# A helical minibinder against a halobacterial Mrr domain

The surface that concerns us lay mostly across helices from the two ends of the target's chain, with nonpolar side chains in the middle and charged ones around the rim. It belonged to a type IV restriction endonuclease Mrr domain-containing protein from Halobacteria, and the binder covering it was a helical miniprotein of 73 residues. Every structure and outcome here was predicted, and none came from a binding measurement.

The target sequence: MSTQAKAGEMLVGAYHKFIGDCDFVTYQKTSLDTQTEVDVVGVDLDGEQEIYACEVVTHLGGMGYGSYQENRDRLERKFKRAEKLVTTEYDTAGTYTFQLWSLNTPKGLVTPLSELADEFEDDTGYELELVMNDDYTERIQDLRDLASSKNAQTNDLAFRFLQIFENLS

The starting binder: VSAELREQVEIIAEIALLAPDPDADELERMVRAAREIVAELFPDRSPEEQRELRRLFAAVLRQLIREERRAAR

This is the structural model for those sequences.
């Protein structure tokens, strides 16, 4: 896995840990039974357990995947496998939320992915949240704003870097 | 410097491009601040290790900036 991919995952993990109040975050979650890998899993243990299962990309679509329909179908399969993995691994959770985090999503994929999210919810009963383009940037800005105001040292590498960067003198 | 530390520094350089979504002024500021950034991220490392890590951070960040500019053409 590339350092760009790791950076993206760690940033989303930091979002869930510090903005989303997840108690912990797991990266590259796998299970032999499902033969799949989920990029980021956030776990919030307060009350009924809440699970966030995230796929993280920097640039979605285009390279080597053919049409926008083929990209949409590949993501559909990925989220179906993620749903099976997390509902099996965290079988007592109260809610499951699935997310696509994408810094750059081509305009032509926005509508197909919105349709995918609707179909996923119809099929599974669980939300597939699309954090794309401006929505991605806005959430990361919220994380930066928190990092700017939180002075206590943290042990999360991505969030600690943001704390330092936002407070450079 | 261990392979793990080098990777962490490379990841941080990538985060600097992804999370801040910086303009050129912000990127130059990060390069100039590499000493402060590394000293704060890795305070328990020796001065020689910190010098190596800050040089690596600045070098990786400059390379990523060049790659971003080529891709934008």
């Amino acid at each position: 896995m590339s350092t760009q991919a790791k950076a993206g995952e760690m940033l989303v993990g930091a979002y869930h840990k510090f903005i989303g109040d997840c108690d912990f975050v797991t990266y590259q979650k796998t299970s032999l039974d499902t033969q799949t890998e989920v990029d980021v899993v956030g776990v919030d243990l307060d009350g009924e357990q809440e699970i966030y299962a995230c796929e993280v990309v920097t640039h979605l679509g285009g390279m080597g995947y053919g049409s926008y329909q083929e990209n949409r179908d590949r993501l559909e399969r990925k989220f179906k496998r993620a749903e099976k993995l997390v509902t099996t691994e965290y079988d007592t959770a109260g809610t499951y939320t699935f997310q696509l985090w994408s810094l750059n999503t081509p305009k032509g994929l926005v509508t197909p992915l919105s349709e995918l999210a609707d179909e996923f919810e119809d099929d599974t009963g669980y939300e597939l949240e699309l954090v794309m383009n401006d929505d991605y940037t806005e959430r990361i800005q919220d994380l930066r704003d928190l990092a700017s105001s939180k002075n206590a040292q943290t042990n999360d590498l991505a969030f600690r870097f943001l704390q330092i960067f936002e407070n450079l003198s | 410097v261990s392979a793990e530390l080098r990777e962490q520094v490379e990841i941080i350089a990538e985060i600097a491009l992804l999370a801040p979504d910086p303009d050129a002024d912000e990127l130059e500021r990060m390069v100039r601040a590499a000493r402060e950034i590394v000293a704060e991220l890795f305070p328990d490392r020796s001065p020689e290790e910190q010098r190596e890590l800050r040089r690596l951070f600045a070098a990786v960040l400059r390379q990523l900036i060049r790659e971003e500019r080529r891709a934008a053409r």

A script chose the swaps, and each trial was built on the running best and compared with it.

## The first helix and its neighbours

Trial 1 combined Ile11Met and Ile12Met in the binder's first helix, and it ranked far worse than the start. Ile11 had rested against the target's Thr3, Lys6, Ala7 and Met10, whereas methionine reached only Ala7 and Met10. At binder position 12, methionine kept isoleucine's partners, target Leu157 and Phe161. Trading compact, branched side chains for flexible ones may have loosened the fit, although we cannot divide the blame between them.

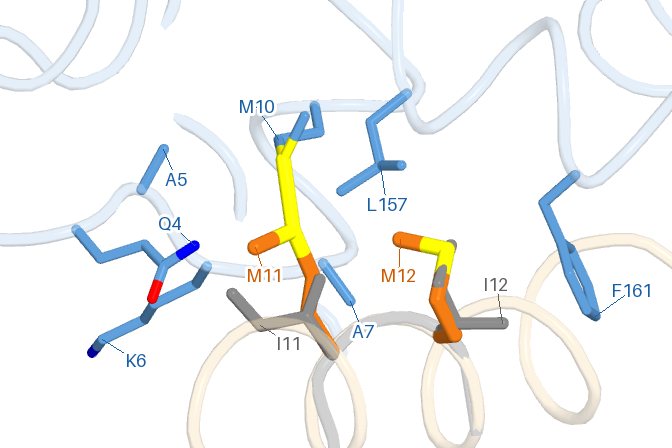
Ile11Met and Ile12Met beside target Lys6, Ala7, Met10, Leu157 and Phe161, with old side chains in gray, new ones in orange and target residues in blue. Dashes in these pictures mark polar contacts in a single prediction; a bond that most other predictions lack is treated as absent in the text.

Trial 2, with Glu7Gln in the first helix and Arg29His in the second, also ranked far worse. The binder's Glu7 had formed a salt bridge with target Lys6, and the neutral glutamine lay against target Gln4 instead. Histidine preserved arginine's contact with target Phe165. The missing charge pair is the more visible explanation, but it was not tested separately.

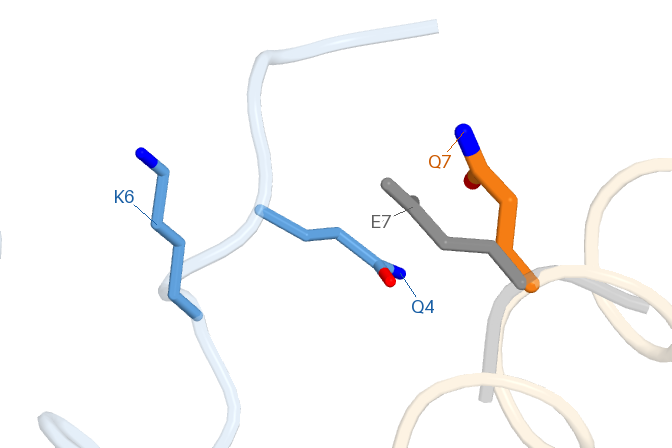
Glu7Gln with the target's Gln4 and Lys6.

With Ile12Val and Pro22His, trial 3 ranked better. Valine, still branched but a carbon smaller, continued to touch target Leu157 and Phe161. Position 22, in the binder loop after the first helix, had no stable partner as either proline or histidine. Nearby, the binder's Pro20 gained target Thr137 and Ile140, while its Ala19 left target Leu11. That suggests a small resettling, which either swap could have caused. Both were carried forward.

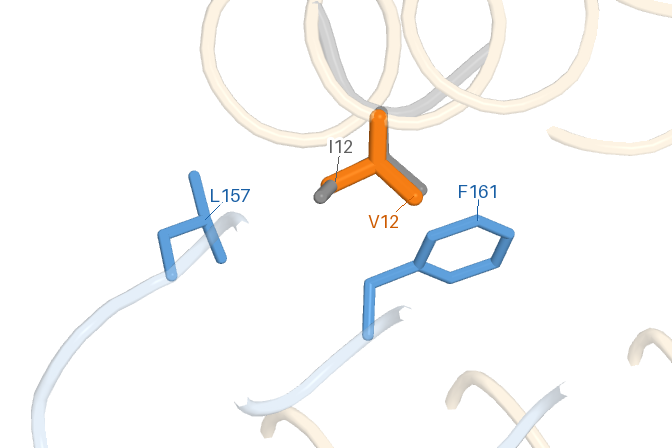
Ile12Val with the target's Leu157 and Phe161.

Trial 4 paired Val12Met with Ile37Val, and the design ranked far worse than the new running best. Methionine added target Met10 to valine's partners. In the binder's second helix, however, Ile37 had spanned target Phe161, Ile164 and Leu168, and the shorter valine held only Ile164. Shortening it may have left a gap over this nonpolar patch. Then again, methionine at position 12 had now appeared in both this setback and trial 1, so it was suspect too.

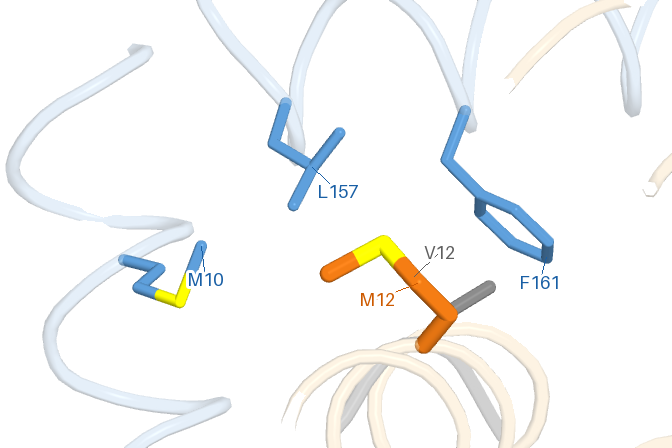
Val12Met with the target's Met10, Leu157 and Phe161.

## The second helix and the loop before it

Trial 5 brought Ile15Glu together with Met30Gly and ranked far worse. The binder's Ile15 had sat among target Ala7, Leu11, Ala158 and Phe161, while Met30, in the second helix, had leaned on target Phe165. The variant could not be placed reliably, so we have no new contacts to read. Burying a carboxylate among nonpolar groups is costly, and glycine both removes a side chain and weakens a helix. Either could account for the result.

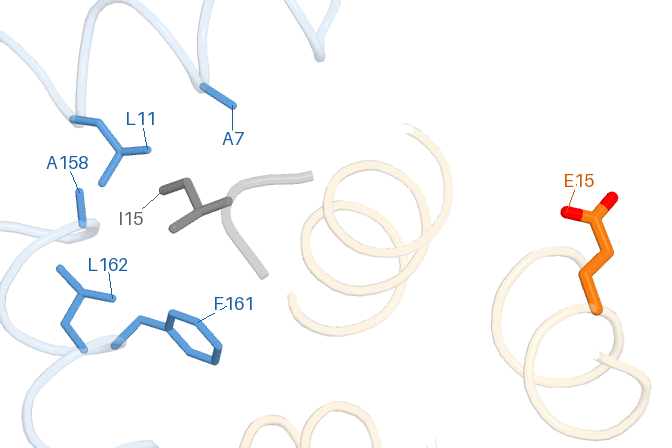
Ile15Glu, with the variant laid onto the earlier design's pose, near target Ala7, Leu11, Ala158 and Phe161.

Ala33Val and Glu40Tyr, both in the second helix, made trial 6 rank worse. Valine touched target Leu168, as alanine had. Tyrosine gave up the salt bridge to target Arg160, but lay against Arg160 and Ile164, with a backbone hydrogen bond to Arg160 and another hydrogen bond to target Gln163. Next door, the binder's Leu41 lost target Ile164. The ring may have crowded its neighbour, or valine may have suited the helix less than alanine did. New hydrogen bonds were evidently no guarantee of progress.

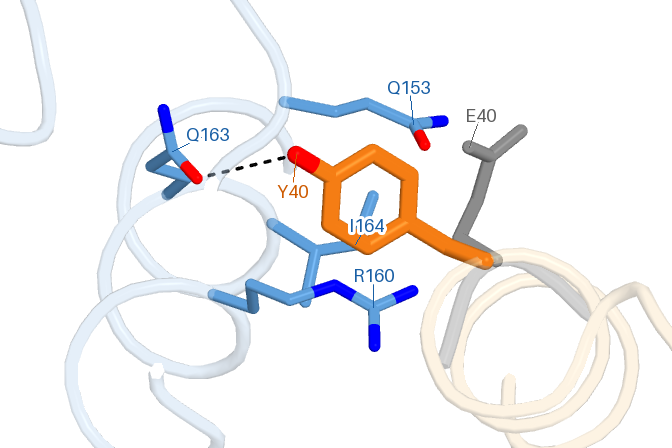
Glu40Tyr with the target's Arg160, Gln163 and Ile164.

Trial 7 introduced Asp21Tyr and Glu40Gln, and this pair ranked better. The binder's loop residue Asp21 had only grazed target Gln141. Tyrosine reached target Arg144, Leu162 and Phe165 and hydrogen-bonded to Glu166, a site well suited to a flat ring with a polar tip. The binder's Leu18 also gained a backbone hydrogen bond to target Tyr136, and its Pro20 shifted to target Leu103.

Gln40 stayed against target Ile164 without the salt bridge to Arg160, so losing that bridge was compatible with improvement. The tyrosine is the tempting explanation, but neither swap was isolated. Both joined the running best.

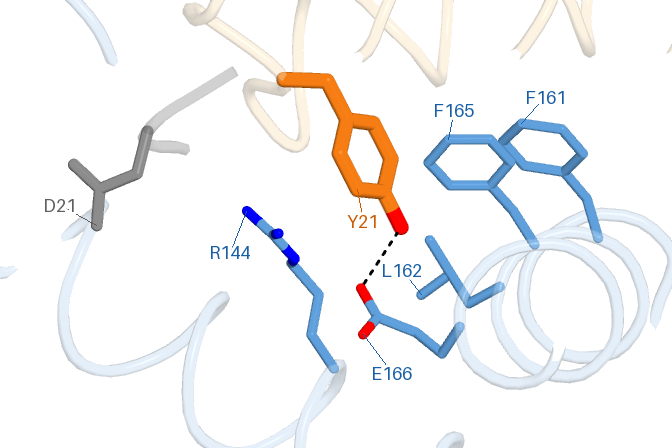
Asp21Tyr, with the old binder laid onto the new pose, near target Arg144, Leu162, Phe165 and Glu166.

## Around the central nonpolar patch

In trial 8, Gln8Phe and Leu18Val left the design ranking far worse. In the binder's first helix, Gln8 had touched target Leu157, and Leu18 had met target Ala7 and Thr58 alongside its backbone bond to Tyr136. No trustworthy arrangement emerged for the variant. Phenylalanine may have been too bulky, or valine too short, but the contacts cannot tell us.

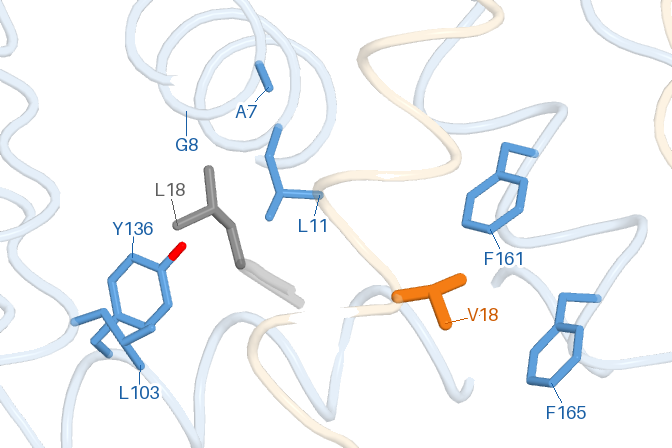
Leu18Val, with the variant laid onto the earlier design's pose, near target Ala7, Gly8, Leu11 and Tyr136.

Trial 9 made a single swap, Phe57Asn, and ranked far worse. Phe57, in the binder's third helix, had only brushed target Phe161, yet with asparagine the binder's position became uncertain. So faint a contact hardly explains the loss. More plausibly, the ring belonged to the binder's own core and supported the helices facing the target.

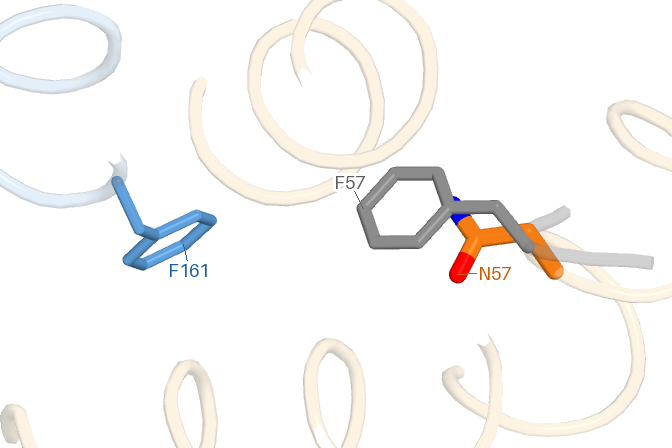
Phe57Asn with the target's Phe161.

Leu18Met and Glu36Asp came together in trial 10, which ranked about the same. Methionine kept target Ala7 and Thr58 and added Gln4 and Gly8, though the backbone bond to Tyr136 disappeared. In the second helix, the shorter aspartate scarcely reached glutamate's partner, target Leu168. The binder's Tyr21 also lost target Leu162 and its hydrogen bond to Glu166. Gains and losses may have cancelled, and the running best was retained.

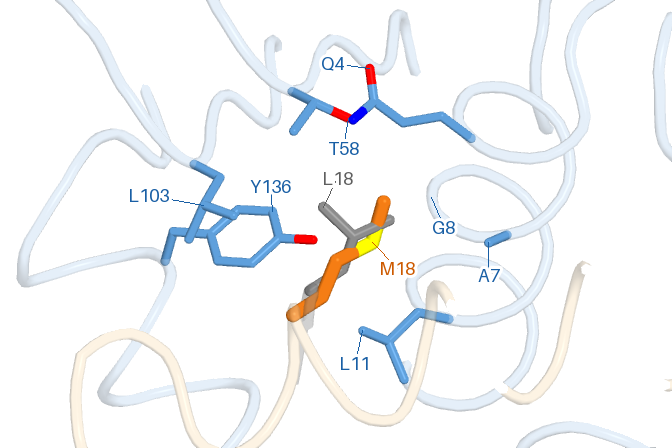
Leu18Met with the target's Gln4, Ala7, Gly8, Thr58 and Tyr136.

Leu41Val, alone in trial 11, ranked far worse. From the binder's second helix, leucine had extended across target Arg160, Phe161 and Ile164, while valine touched only Phe161. Since both are nonpolar, this points to reach and shape as requirements here, perhaps compounded by valine's weaker preference for helices.

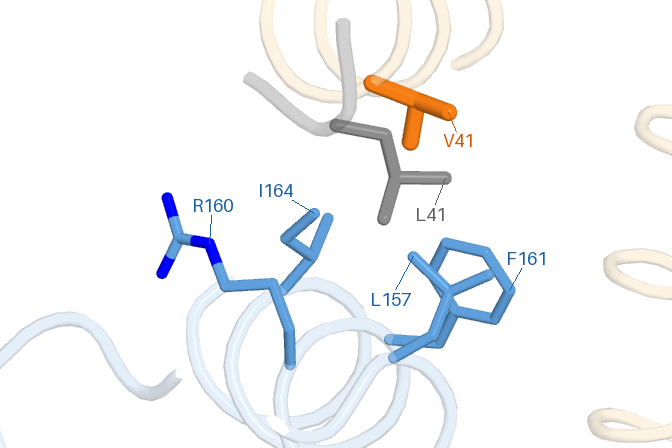
Leu41Val with the target's Arg160, Phe161 and Ile164.

## Across the site from Lys6 to Phe165

Trial 12 tested Ile11Tyr, and the result ranked worse. Isoleucine had been lying against target Lys6, Ala7 and Met10, and tyrosine gained Thr3 but lost Ala7. The binder's Glu7 also lost its salt bridge to target Lys6. The ring probably fitted less snugly against the target's helix and disturbed the neighbouring charge pair.

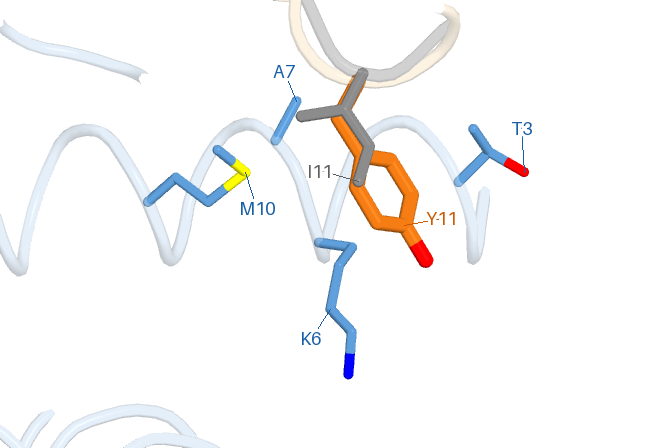
Ile11Tyr with the target's Thr3, Lys6, Ala7 and Met10.

The design also ranked worse with Met30Tyr, in trial 13. Methionine had touched both target Phe161 and Phe165, whereas tyrosine kept only Phe165. Around the binder's loop, Leu18 lost its backbone bond to target Tyr136, Pro20 left target Leu103, and Tyr21 left target Arg144. A flexible chain seems to have accommodated the two target rings better than a rigid ring could.

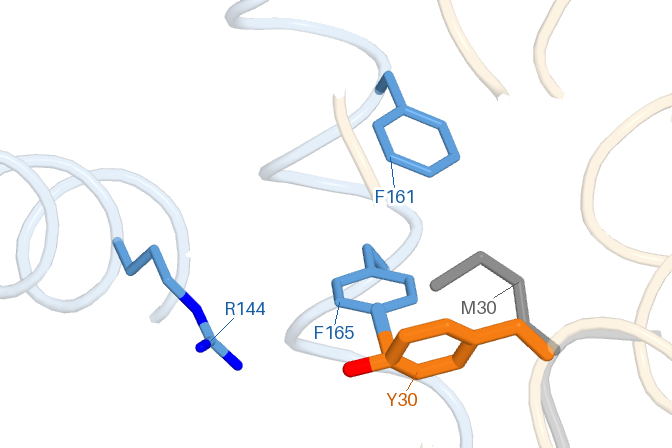
Met30Tyr with the target's Arg144, Phe161 and Phe165.

Trial 14 combined Glu7Ala with Leu41Asp and ranked far worse, with no dependable placement on the target. Alanine could not make Glu7's salt bridge to target Lys6, and aspartate put a short, charged group where leucine had covered target Arg160, Phe161 and Ile164. Any attraction to Arg160 was apparently not enough. The result agreed with trials 2 and 11 without separating the two swaps.

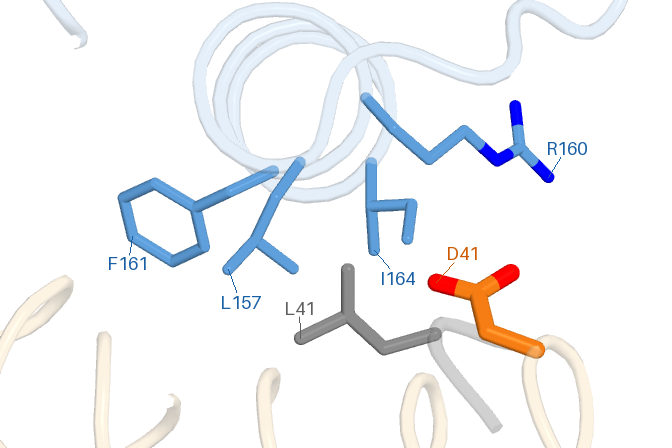
Leu41Asp, with the variant laid onto the earlier design's pose, near target Arg160, Phe161 and Ile164.

Trial 15 made the swap Pro20Tyr, which ranked better and became the running best. At the end of the binder's first helix, proline had touched target Leu103 and made a backbone hydrogen bond to Arg144. Tyr20 took over the site Tyr21 had occupied, against target Arg144, Leu162 and Phe165, with a hydrogen bond to Glu166. Tyr21 moved to target Leu103 and Asn104, hydrogen-bonding to the latter, and the binder's Ala19 now made the backbone bond to Arg144. The improvement belonged to this one swap, probably because it let two rings cover adjacent parts of the target.

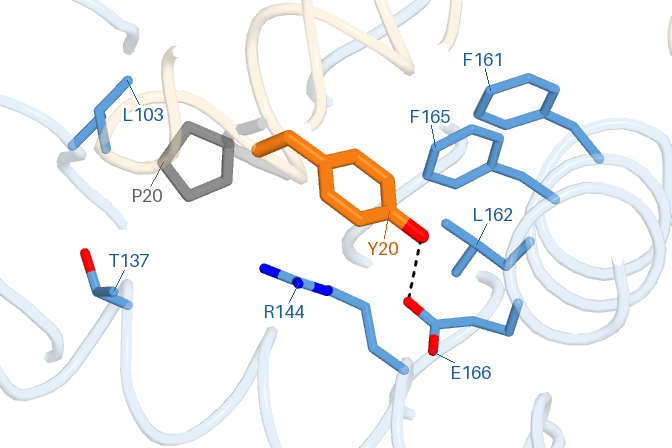
Pro20Tyr with the target's Leu103, Arg144, Leu162, Phe165 and Glu166.

## The whole interface

The overall best was the design from trial 15, carrying Ile12Val, Pro20Tyr, Asp21Tyr, Pro22His and Glu40Gln. It ranked far better than the start, and its interface was predicted with confidence.

Its sequence: VSAELREQVEIVAEIALLAYYHDADELERMVRAAREIVAQLFPDRSPEEQRELRRLFAAVLRQLIREERRAAR

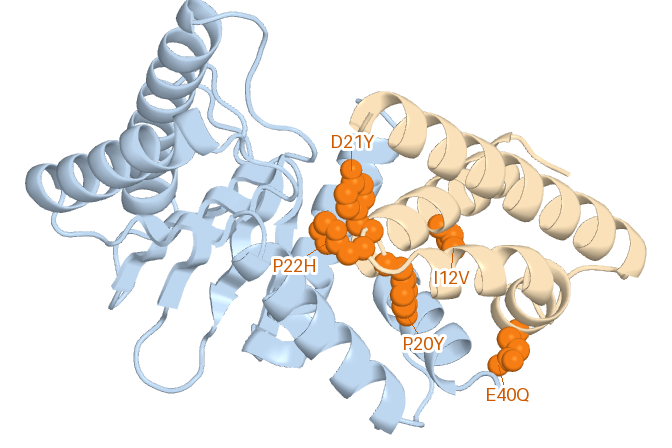
The whole final complex, with the target in pale blue, the binder in pale orange and the side chains that differ from the start as orange spheres.

So what did this target want? The predictions favored aliphatic side chains of the right shape over the patch around target Phe161 and the adjoining Ala7 and Met10. On the binder, that meant isoleucine at 11, flexible methionine at 30 and leucine at 41, each supported by a single swap. Paired swaps pointed less firmly to a small branched residue at 12 and isoleucine at 15 and 37. Behind these, the binder's Phe57 appeared to be needed for support.

At the rim, the predictions favored tyrosine at binder position 20, facing target Arg144, Leu162, Phe165 and Glu166, with another at 21 beside target Leu103 and Asn104. Binder Glu7 looked worth keeping opposite target Lys6, while position 40 could do without its charge. The changes to avoid were tyrosine at binder positions 11 and 30, a shorter side chain at 41 and a small polar one at 57, and probably also methionine at 12 or any acid buried in the nonpolar centre.